Mutating an antibody against a Microbacterium DUF7574 protein

The starting design was an antibody Fv, a pair of heavy and light variable domains, modelled against a DUF7574 domain-containing protein from Microbacterium. All structures and effects on binding described here came from prediction, with none measured in a laboratory.

Target: MSYYDDDFSKIGIRMVAEADLTEPDYSFDLVGVWKHTDGSFYLGTDSGCSCPSPGEDYKNLDQFTGPLTRAQAIEEATSLWTAYGEYDPPAFAEFIETITKA

Starting design: VH: EVQLQQSGTVLARPGASVKMSCEASGYRQRHYWMHWVKQRPGQGLEWIGAINPRNGKTSYIQKFKGKAKLTAVTSTTSVYMELSSLTNEDSAVYYCTLAQLIAYFLYWGQGTLVTVSA VL: EIVLTQSPVTLSVTPGDSVSLSCRASRDVSYRLHWFQQTSHESPRLLIKYISTLLSGIPSRFSGSGSGTDFTLSINSVETEDFGMYFCQQRDDWLYTFGGGTKLEIK

This is the structural model for those sequences.
């Protein structure tokens, strides 16, 4: 049973893009962008070692960064990526392109 | 639940140094910045700087460079702020706080009161 | 480098009054303007994010508006628990600044 899709749909959002903020190994830091049914965007992160449960921590929209327009979501995600050391610029560029088309 | 626990009230003389602590619990992010904010009695809030406890990187606003020193214990979620060369202007409550990502300060410690008097 | 100027410094009102608190930025802060409340003996808490979005549990008598450099926090029909300090906050890259605050006090 997928808790991620069910939990997010209950608060009106779906994930549209995801990128690594750091080089993945046993642990990772991710940024995700979700789109709300009203057209706004939200950012969230996940960190862990093999078994994170983001849906359990994200029970309402207050736990996300938003609401944002598409342009604002790109700006905030870029600021976050820069803060984490600008890991993997080509992959991040693809992540941004995905948000642009979402 | 996220909780930030700060060390207790400090009394100090001018010219001395003090070191205070902040310990986070219940926070899931592996790479995060612990921020520090100053509030003098009856006044506004001033951002001092931040530290990433995992790698020890720091950022300070220019006013507090040389005044504040942020450090962390690598195996824990504890961070420390040391204030040096204290003057009356350093008497304040100092908060540690965590931002939601990098946007706005969502979680706050209870504050540490520092009083500098002769 | 961005200065947030809040006015008035003190606002004395009777419960039931409606009030507006001003926050002006020295330059465009776009959408990155947030409001905090600090009631007696407590740490600040976030009330409003991104100009106008109330956090869960914040009463609907609070609202935020504005754009660019001029922002307003409004309280419709002040209640006794609303007295305290209100701060605006912005982020420009890695630098966070707060306004000087507005004290809302009972007349």
């Amino acid at each position: 049973m997928s808790y991620y899709d069910d939990d997010f749909s209950k608060i009106g959002i779906r994930m549209v893009a995801e990128a690594d903020l750091t080089e993945p190994d046993y642990s990772f830091d991710l940024v995700g962008v979700w789109k709300h049914t009203d057209g706004s965007f939200y950012l969230g992160t996940d960190s862990g070692c093999s078994c994170p449960s983001p849906g359990e921590d994200y029970k309402n929209l207050d736990q996300f960064t938003g609401p944002l327009t598409r342009a604002q979501a790109i700006e905030e995600a870029t600021s976050l990526w820069t803060a984490y050391g600008e890991y993997d610029p080509p992959a991040f560029a693809e992540f941004i392109e995905t948000i642009t088309k979402a | 639940e996220v909780q930030l626990q700060q060390s207790g009230t400090v009394l100090a003389r001018p010219g001395a140094s003090v070191k205070m602590s902040c310990e986070a619990s219940g926070y899931r992010q592996r790479h995060y910045w612990m921020h520090w904010v100053k509030q003098r009695p009856g006044q506004g809030l001033e951002w001092i700087g931040a530290i990433n406890p995992r790698n020890g990187k720091t950022s300070y606003i220019q006013k507090f460079k040389g005044k504040a020193k942020l450090t962390a214990v690598t195996s824990t979620t504890s961070v420390y702020m040391e204030l040096s060369s204290l003057t009356n202007e350093d008497s304040a409550v100092y908060y540690c706080t965590l931002a939601q990502l990098i946007a706005y300060f969502l979680y706050w410690g209870q504050g540490t009161l520092v009083t500098v008097s002769a | 480098e961005i200065v947030l100027t809040q006015s008035p410094v003190t606002l004395s009102v009777t419960p039931g009054d409606s009030v507006s608190l001003s926050c002006r930025a020295s330059r465009d802060v776009s959408y990155r303007l947030h409001w905090f409340q600090q009631t007696s003996h407590e740490s600040p808490r976030l009330l409003i994010k991104y100009i106008s979005t109330l956090l869960s549990g914040i009463p609907s008598r609070f609202s935020g508006s504005g754009s660019g450099t001029d922002f307003t926090l409004s309280i419709n029909s002040v209640e006794t628990e609303d007295f305290g300090m209100y701060f605006c906050q912005q982020r420009d890259d890695w630098l966070y600044t707060f306004g000087g605050g507005t004290k809302l006090e009972i007349k």

Binder residues carry H: for the heavy chain or L: for the light chain, target residues have no prefix, and numbering is sequential along each chain.

In CDR-H1, H:Arg30 met the target's Ser27 and Ser47, and H:His31 touched Asp29 and Tyr84. CDR-H3 placed H:Leu101 and H:Ile102 against Leu80. On the light chain, L:Tyr31 lay across Leu68, Gln72 and Glu76, L:Arg32 formed salt bridges with the helical Glu75 and Glu76, and L:Arg91 also paired with Glu76. CDR-L2 followed the stretch from Asp62 to Leu68. This design served as the current lead at the outset.

Trial 1 combined H:His31→Leu in CDR-H1 with H:Asn52→Asp in CDR-H2 and was predicted to strengthen binding. Leucine gave up histidine's hydrogen bonds but kept the packing on Asp29 and Tyr84 and reached Leu21, plausibly a good hydrophobic match. H:Asp52 only grazed Tyr84. Their contributions could not be separated, and both passed into the current lead.

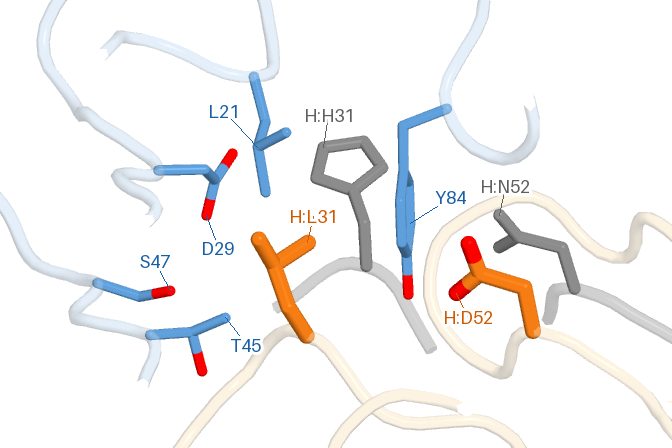
H:His31→Leu and H:Asn52→Asp near Leu21, Asp29 and Tyr84, with old side chains gray, new ones orange and target residues blue. Only one of the repeated predictions is pictured each time, with dashes for its possible hydrogen bonds; some don't hold up in repeat predictions, and the text doesn't count them.

Trial 2 made H:Arg28→Lys, H:Arg30→Lys, H:Tyr32→Lys and L:Leu55→Thr, which together were predicted to weaken binding. H:Lys28 and H:Lys32 gained salt bridges to Glu56 and Asp29, but H:Lys30 no longer packed on Ser47, L:Thr55 scarcely reached Asp62, and H:Leu31 lost its packing. The new charge pairs apparently did not repay the looser fit.

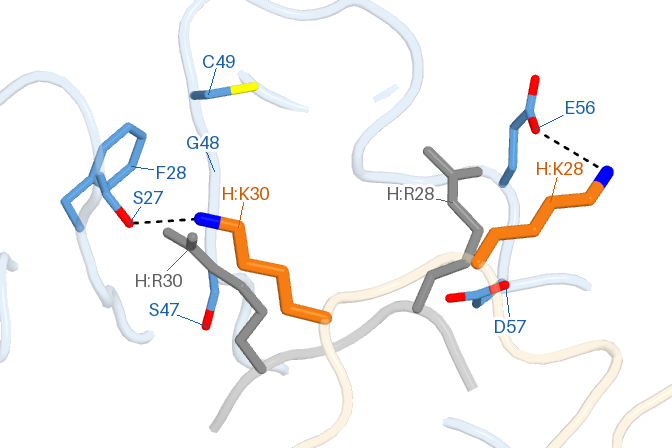
H:Arg28→Lys and H:Arg30→Lys with Ser47, Glu56 and Asp57.

In trial 3, H:Arg28→His, H:Trp33→Met, H:Ile102→Phe and L:Tyr31→Trp left predicted binding about the same. H:His28 kept the backbone hydrogen bond to Asp57, while H:Met33 lost tryptophan's bond to Tyr84. H:Phe102 covered Leu80 and Tyr84, and L:Trp31 retained tyrosine's packing without its bond to Glu76. Both sites seemed to have room for large rings, but nothing was carried forward.

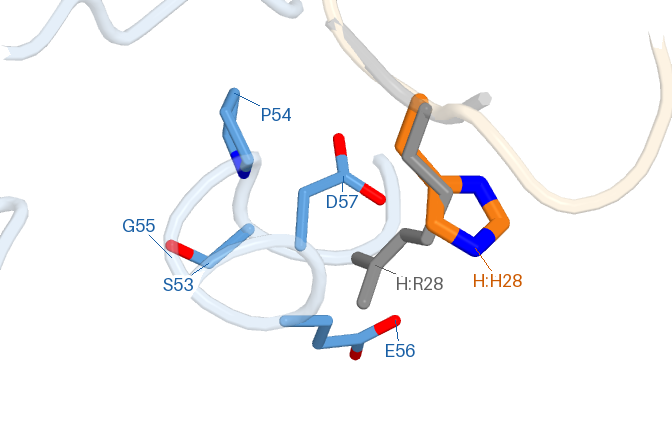
H:Arg28→His beside Glu56 and Asp57.

Trial 4 paired H:Gln29→Ser with H:Arg54→Lys, with no clear change in predicted binding. Serine still hydrogen-bonded to Thr45, though it lost glutamine's bonds to the backbone of Thr45 and Asp46. Lysine preserved the salt bridge to Asp29. Each kept much of the original chemistry, and the current lead stayed.

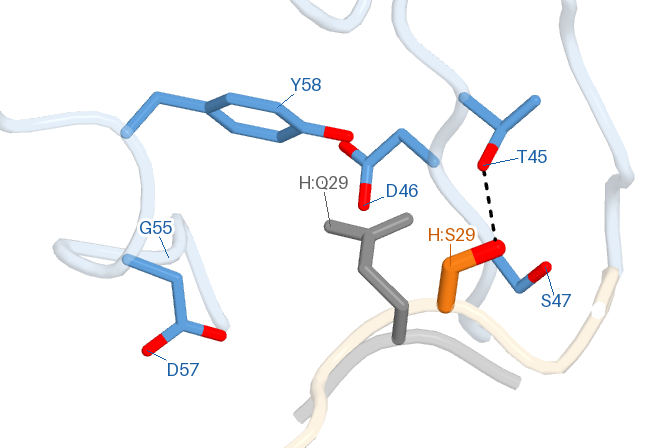
H:Gln29→Ser near Thr45, Asp46 and Ser47.

Trial 5 joined H:Arg54→Lys to H:Leu101→Val, and predicted binding again held level. Lysine maintained the Asp29 pairing. Leucine had touched Leu43, Gly44, Thr45, Thr65 and Leu80, whereas the shorter valine kept only Leu80, suggesting that the longer reach was dispensable. Neither mutation was kept.

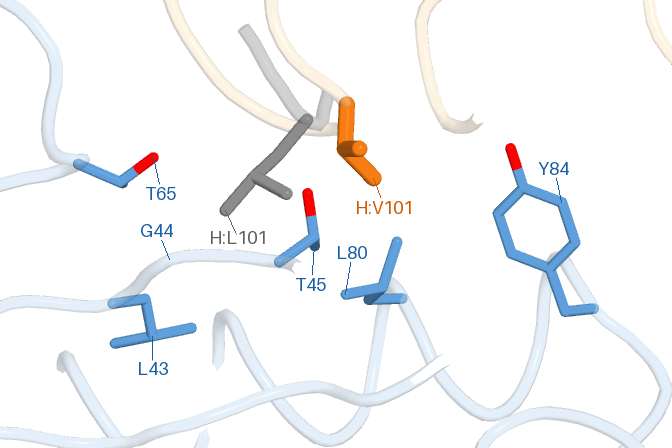
H:Leu101→Val with Leu43, Thr45, Thr65 and Leu80.

Trial 6 introduced H:Gly26→Ala, H:Arg28→Lys, H:Leu31→Phe and L:Arg91→Gln, and binding was predicted to weaken. H:Ala26 made no steady contact, and H:Lys28 met Asp57 as arginine had. The likelier costs lay elsewhere: H:Phe31 failed to reproduce leucine's packing, and the neutral L:Gln91 of CDR-L3 could not form a salt bridge with Glu76.

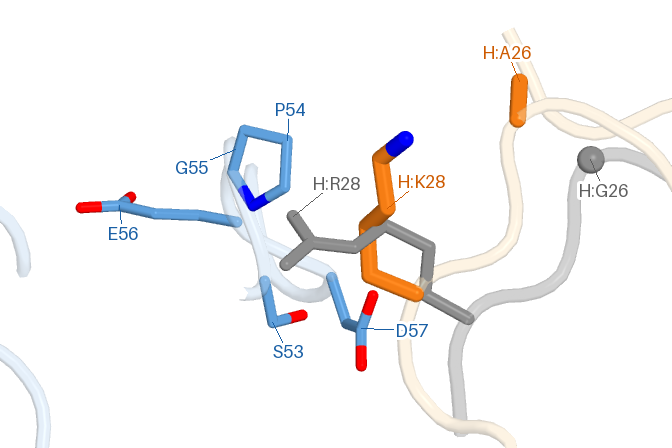
H:Arg28→Lys and H:Gly26→Ala near Glu56 and Asp57.

Trial 7 brought together H:Gln100→His, L:Tyr31→Gln, L:Leu55→Arg and L:Arg91→Tyr. The set was predicted to weaken binding greatly. H:His100 extended glutamine's contact with Gln63 to Phe64 and Thr65. However, L:Gln31 replaced a broad aromatic contact with hydrogen bonding to Gln72, L:Arg55 lost Asp62 despite its opposite charge, and L:Tyr91 lost the Glu76 salt bridge. The light-chain losses probably outweighed the heavy-chain gain.

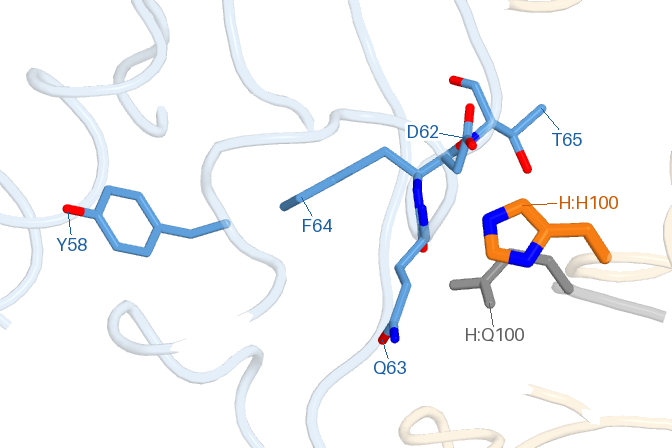
H:Gln100→His alongside Gln63, Phe64 and Thr65.

Trial 8 comprised H:Gln29→Ser, H:Arg54→Lys, L:Thr53→Ser and L:Tyr96→Arg, and was predicted to strengthen binding. H:Ser29 and H:Lys54 now only brushed the target, L:Ser53 packed on Pro67 as threonine had, and neither residue at L:96 made steady contact. Elsewhere, H:Gln100 moved from Gln63 to Thr45, and H:Arg30 gained a backbone hydrogen bond to Ser47. The heavy-chain pair had been neutral in trial 4, pointing to the light-chain mutations or the combination, although their direct contacts offered no explanation. All four entered the current lead.

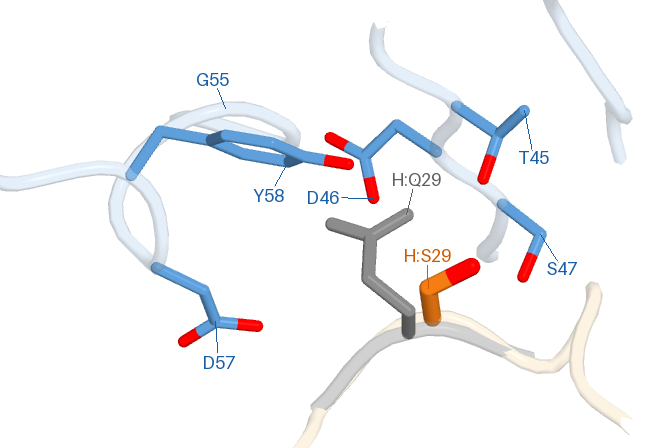
H:Gln29→Ser with Thr45, Asp46, Ser47 and Asp57.

In trial 9, H:Ile102→Gly and H:Phe105→Leu, both in CDR-H3, were predicted to weaken binding. Glycine removed the side chain that had packed on Glu76 and Leu80, and it may also have made the loop more flexible. H:105 had no steady target contact in either form, so lost packing at H:102 was the simpler reading.

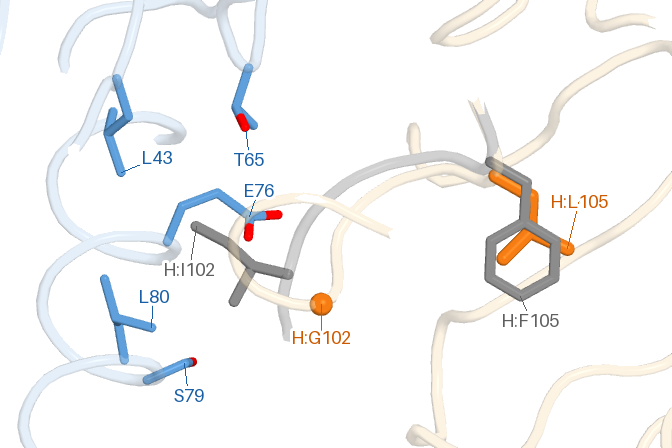
H:Ile102→Gly and H:Phe105→Leu near Glu76 and Leu80.

Trial 10 tested H:Ser29→Thr, H:Leu101→Ile, H:Ala103→His and L:Ser53→Glu, leaving predicted binding essentially unchanged. H:Thr29 stayed marginal and L:Glu53 kept Pro67. H:Ile101 gained packing on Leu80 and Tyr84, and H:His103 on Phe64 and Thr65, but H:Gln100 lost its hydrogen bonds to Thr45 and Tyr58. Gains and losses may have cancelled, and the current lead stood.

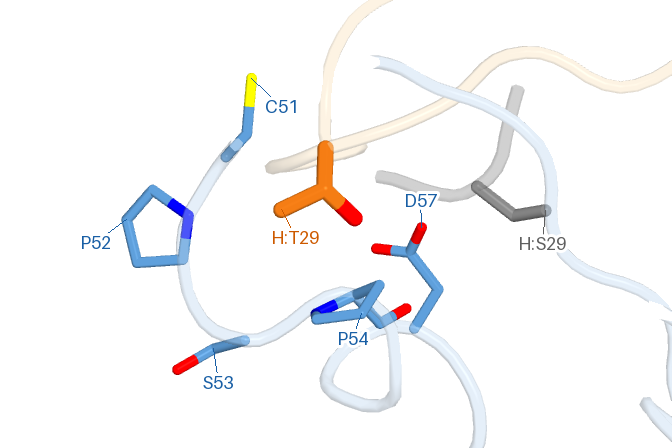
H:Ser29→Thr near Ser53, Pro54 and Asp57, with the old binder laid onto the new pose.

Trial 11 changed CDR-H1 with H:Gly26→Asn, H:Ser29→Tyr, H:Leu31→His and H:Tyr32→Phe. Weaker binding was predicted. H:His31 matched leucine's packing and added hydrogen bonds to Asp29 and Tyr84, while the other new residues made little or no contact. Yet H:Arg28 and H:Arg30 lost their backbone bonds to Asp57 and Ser47, suggesting that the loop sat less well.

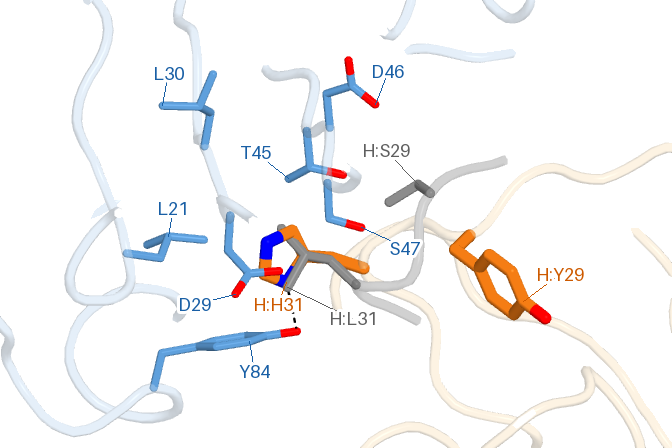
H:Leu31→His and H:Ser29→Tyr with Asp29, Ser47 and Tyr84.

Trial 12 made L:Tyr31→Lys and L:Tyr50→Ile, a pair predicted to weaken binding. Although lysine might seem suited to an acidic helix, it only skimmed Gln72, giving up tyrosine's packing and its hydrogen bond to Glu76. L:Ile50 kept Gly66 but traded Leu68 for Pro67. Both rings had rested on Leu68, and leaving that hydrophobic residue uncovered may have been costly.

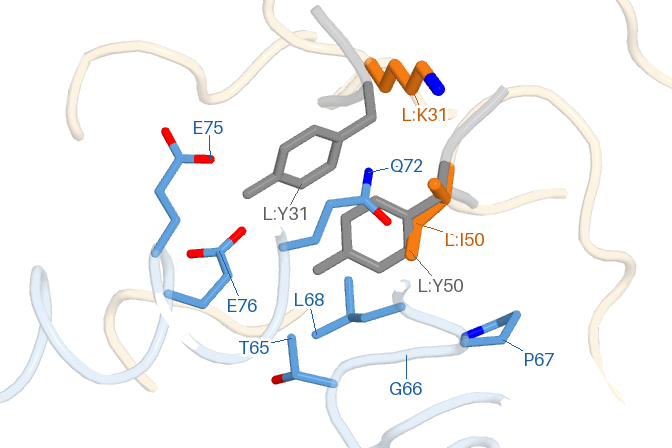
L:Tyr50→Ile and L:Tyr31→Lys around Pro67, Leu68, Gln72 and Glu76.

With H:Ser29→Thr, H:Lys54→His, L:Tyr31→Phe and L:Arg91→Pro, trial 13 was predicted to weaken binding sharply. H:Thr29 gained hydrogen bonds to Thr45 and Ser47, while H:His54 lost an already faint contact. L:Phe31 packed like tyrosine but lacked its hydroxyl, and L:Pro91 abolished the salt bridge. Glu76 thus lost polar partners at both sites, a plausible cost, though proline may also have distorted CDR-L3.

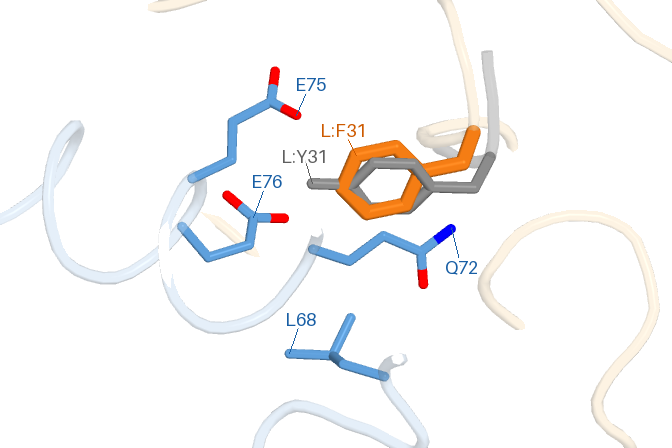
L:Tyr31→Phe against Leu68, Gln72 and Glu76.

Trial 14 paired H:Ser29→Tyr with H:Leu106→Phe and was predicted to weaken binding. H:Tyr29 found no steady contact, and H:Phe106 packed on Asp62 where leucine had met Gln63. As in trial 11, tyrosine at H:29 coincided with loss of the bond between H:Arg30 and Ser47, hinting that its bulk disturbed the loop.

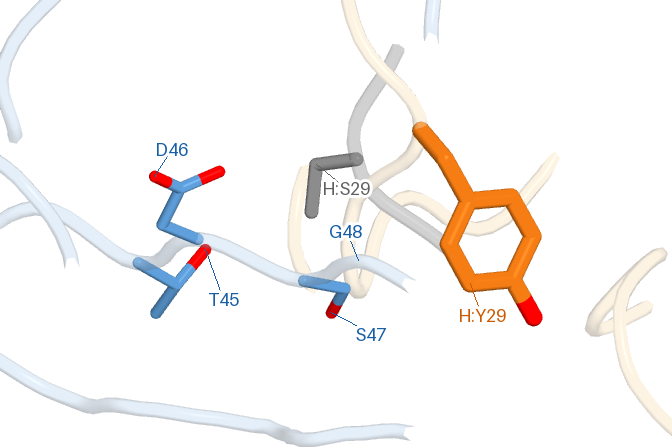
H:Ser29→Tyr near Thr45, Asp46 and Ser47.

Trial 15 applied H:Arg28→Asn, H:Leu31→Ile, L:Tyr31→Leu and L:Leu55→Phe, and a large weakening of binding was predicted. H:Asn28 still bonded to Asp57, and H:Ile31 kept Asp29 and Tyr84. L:Leu31, however, held only Gln72, and L:Phe55 hardly met Asp62. Hydrophobicity alone seemed insufficient at these light-chain sites, where shape probably mattered too.

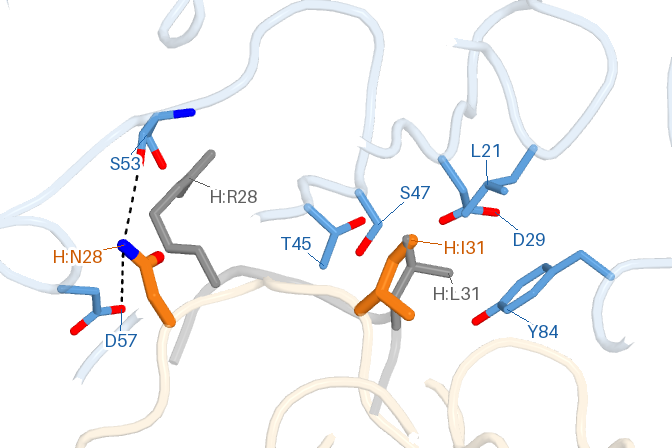
H:Leu31→Ile and H:Arg28→Asn with Asp29, Asp57 and Tyr84.

Trial 16 combined H:Arg30→Phe, H:Tyr104→Trp, L:Tyr31→His and L:Leu55→Asn, and was predicted to weaken binding severely. H:Phe30 exchanged the Asp29 salt bridge and Ser47 contacts for packing on Gly48. H:Trp104 lost tyrosine's bonds to the backbone of Asp62 and Phe64. L:His31 kept the Glu76 bond but missed Leu68, and L:Asn55 lost the packing on Asp62. With losses so widespread, no single mutation could be blamed.

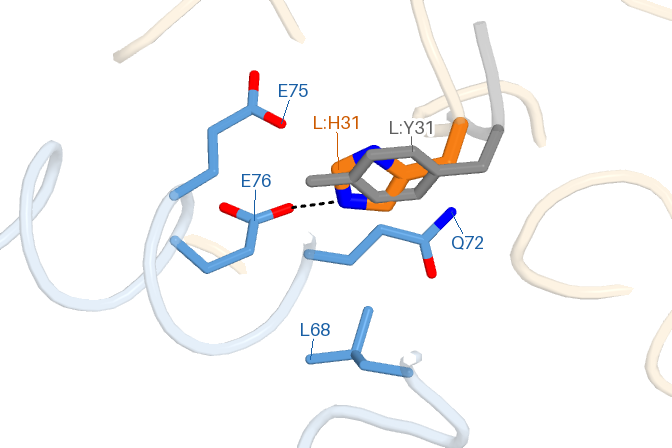
L:Tyr31→His beside Leu68, Gln72 and Glu76.

In trial 17, H:Leu101→Val and H:Tyr104→Ala made little difference to predicted binding. Valine picked up Tyr84, while alanine lost tyrosine's hydrogen bonds and its packing on Thr65. Those contacts were either dispensable or offset by gains such as H:Ser29 bonding to Thr45. The pair was not adopted.

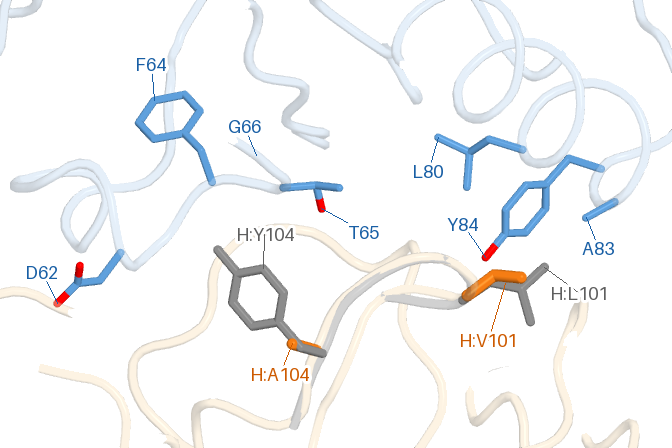
H:Tyr104→Ala and H:Leu101→Val with Asp62, Phe64, Thr65 and Tyr84.

The best design overall came from trial 8. It carried H:Gln29→Ser, H:His31→Leu, H:Asn52→Asp, H:Arg54→Lys, L:Thr53→Ser and L:Tyr96→Arg, had a confidently modelled interface, and was predicted to bind more strongly than the start.

Final design: VH: EVQLQQSGTVLARPGASVKMSCEASGYRSRLYWMHWVKQRPGQGLEWIGAIDPKNGKTSYIQKFKGKAKLTAVTSTTSVYMELSSLTNEDSAVYYCTLAQLIAYFLYWGQGTLVTVSA VL: EIVLTQSPVTLSVTPGDSVSLSCRASRDVSYRLHWFQQTSHESPRLLIKYISSLLSGIPSRFSGSGSGTDFTLSINSVETEDFGMYFCQQRDDWLRTFGGGTKLEIK

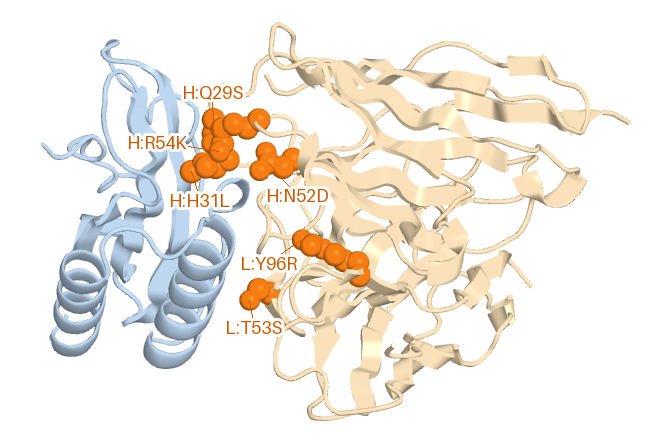
The final complex, with the target pale blue, the binder pale orange and side chains differing from the start as orange spheres.

Because mutations always came in groups, preferences at single positions remained inferences. On the light chain, the predictions favored a large aromatic at L:31 spanning Leu68, Gln72 and Glu76, with tyrosine retained and tryptophan tolerated. They favored arginine at L:91 for Glu76, beside the untested L:Arg32, as well as tyrosine at L:50 over Leu68 and leucine at L:55 against Asp62. Every trial replacing L:Arg91 or L:Leu55 was predicted to weaken binding.

On the heavy chain, the predictions favored arginine at H:30 near Asp29 and Ser47, leucine at H:31 against Asp29 and Tyr84, and a substantial hydrophobic side chain at H:102 on Leu80. H:101 accepted leucine, valine or isoleucine. The changes to avoid were tyrosine at H:29, glycine at H:102, loss of Glu76's polar partners, and new charges bought at the expense of close packing.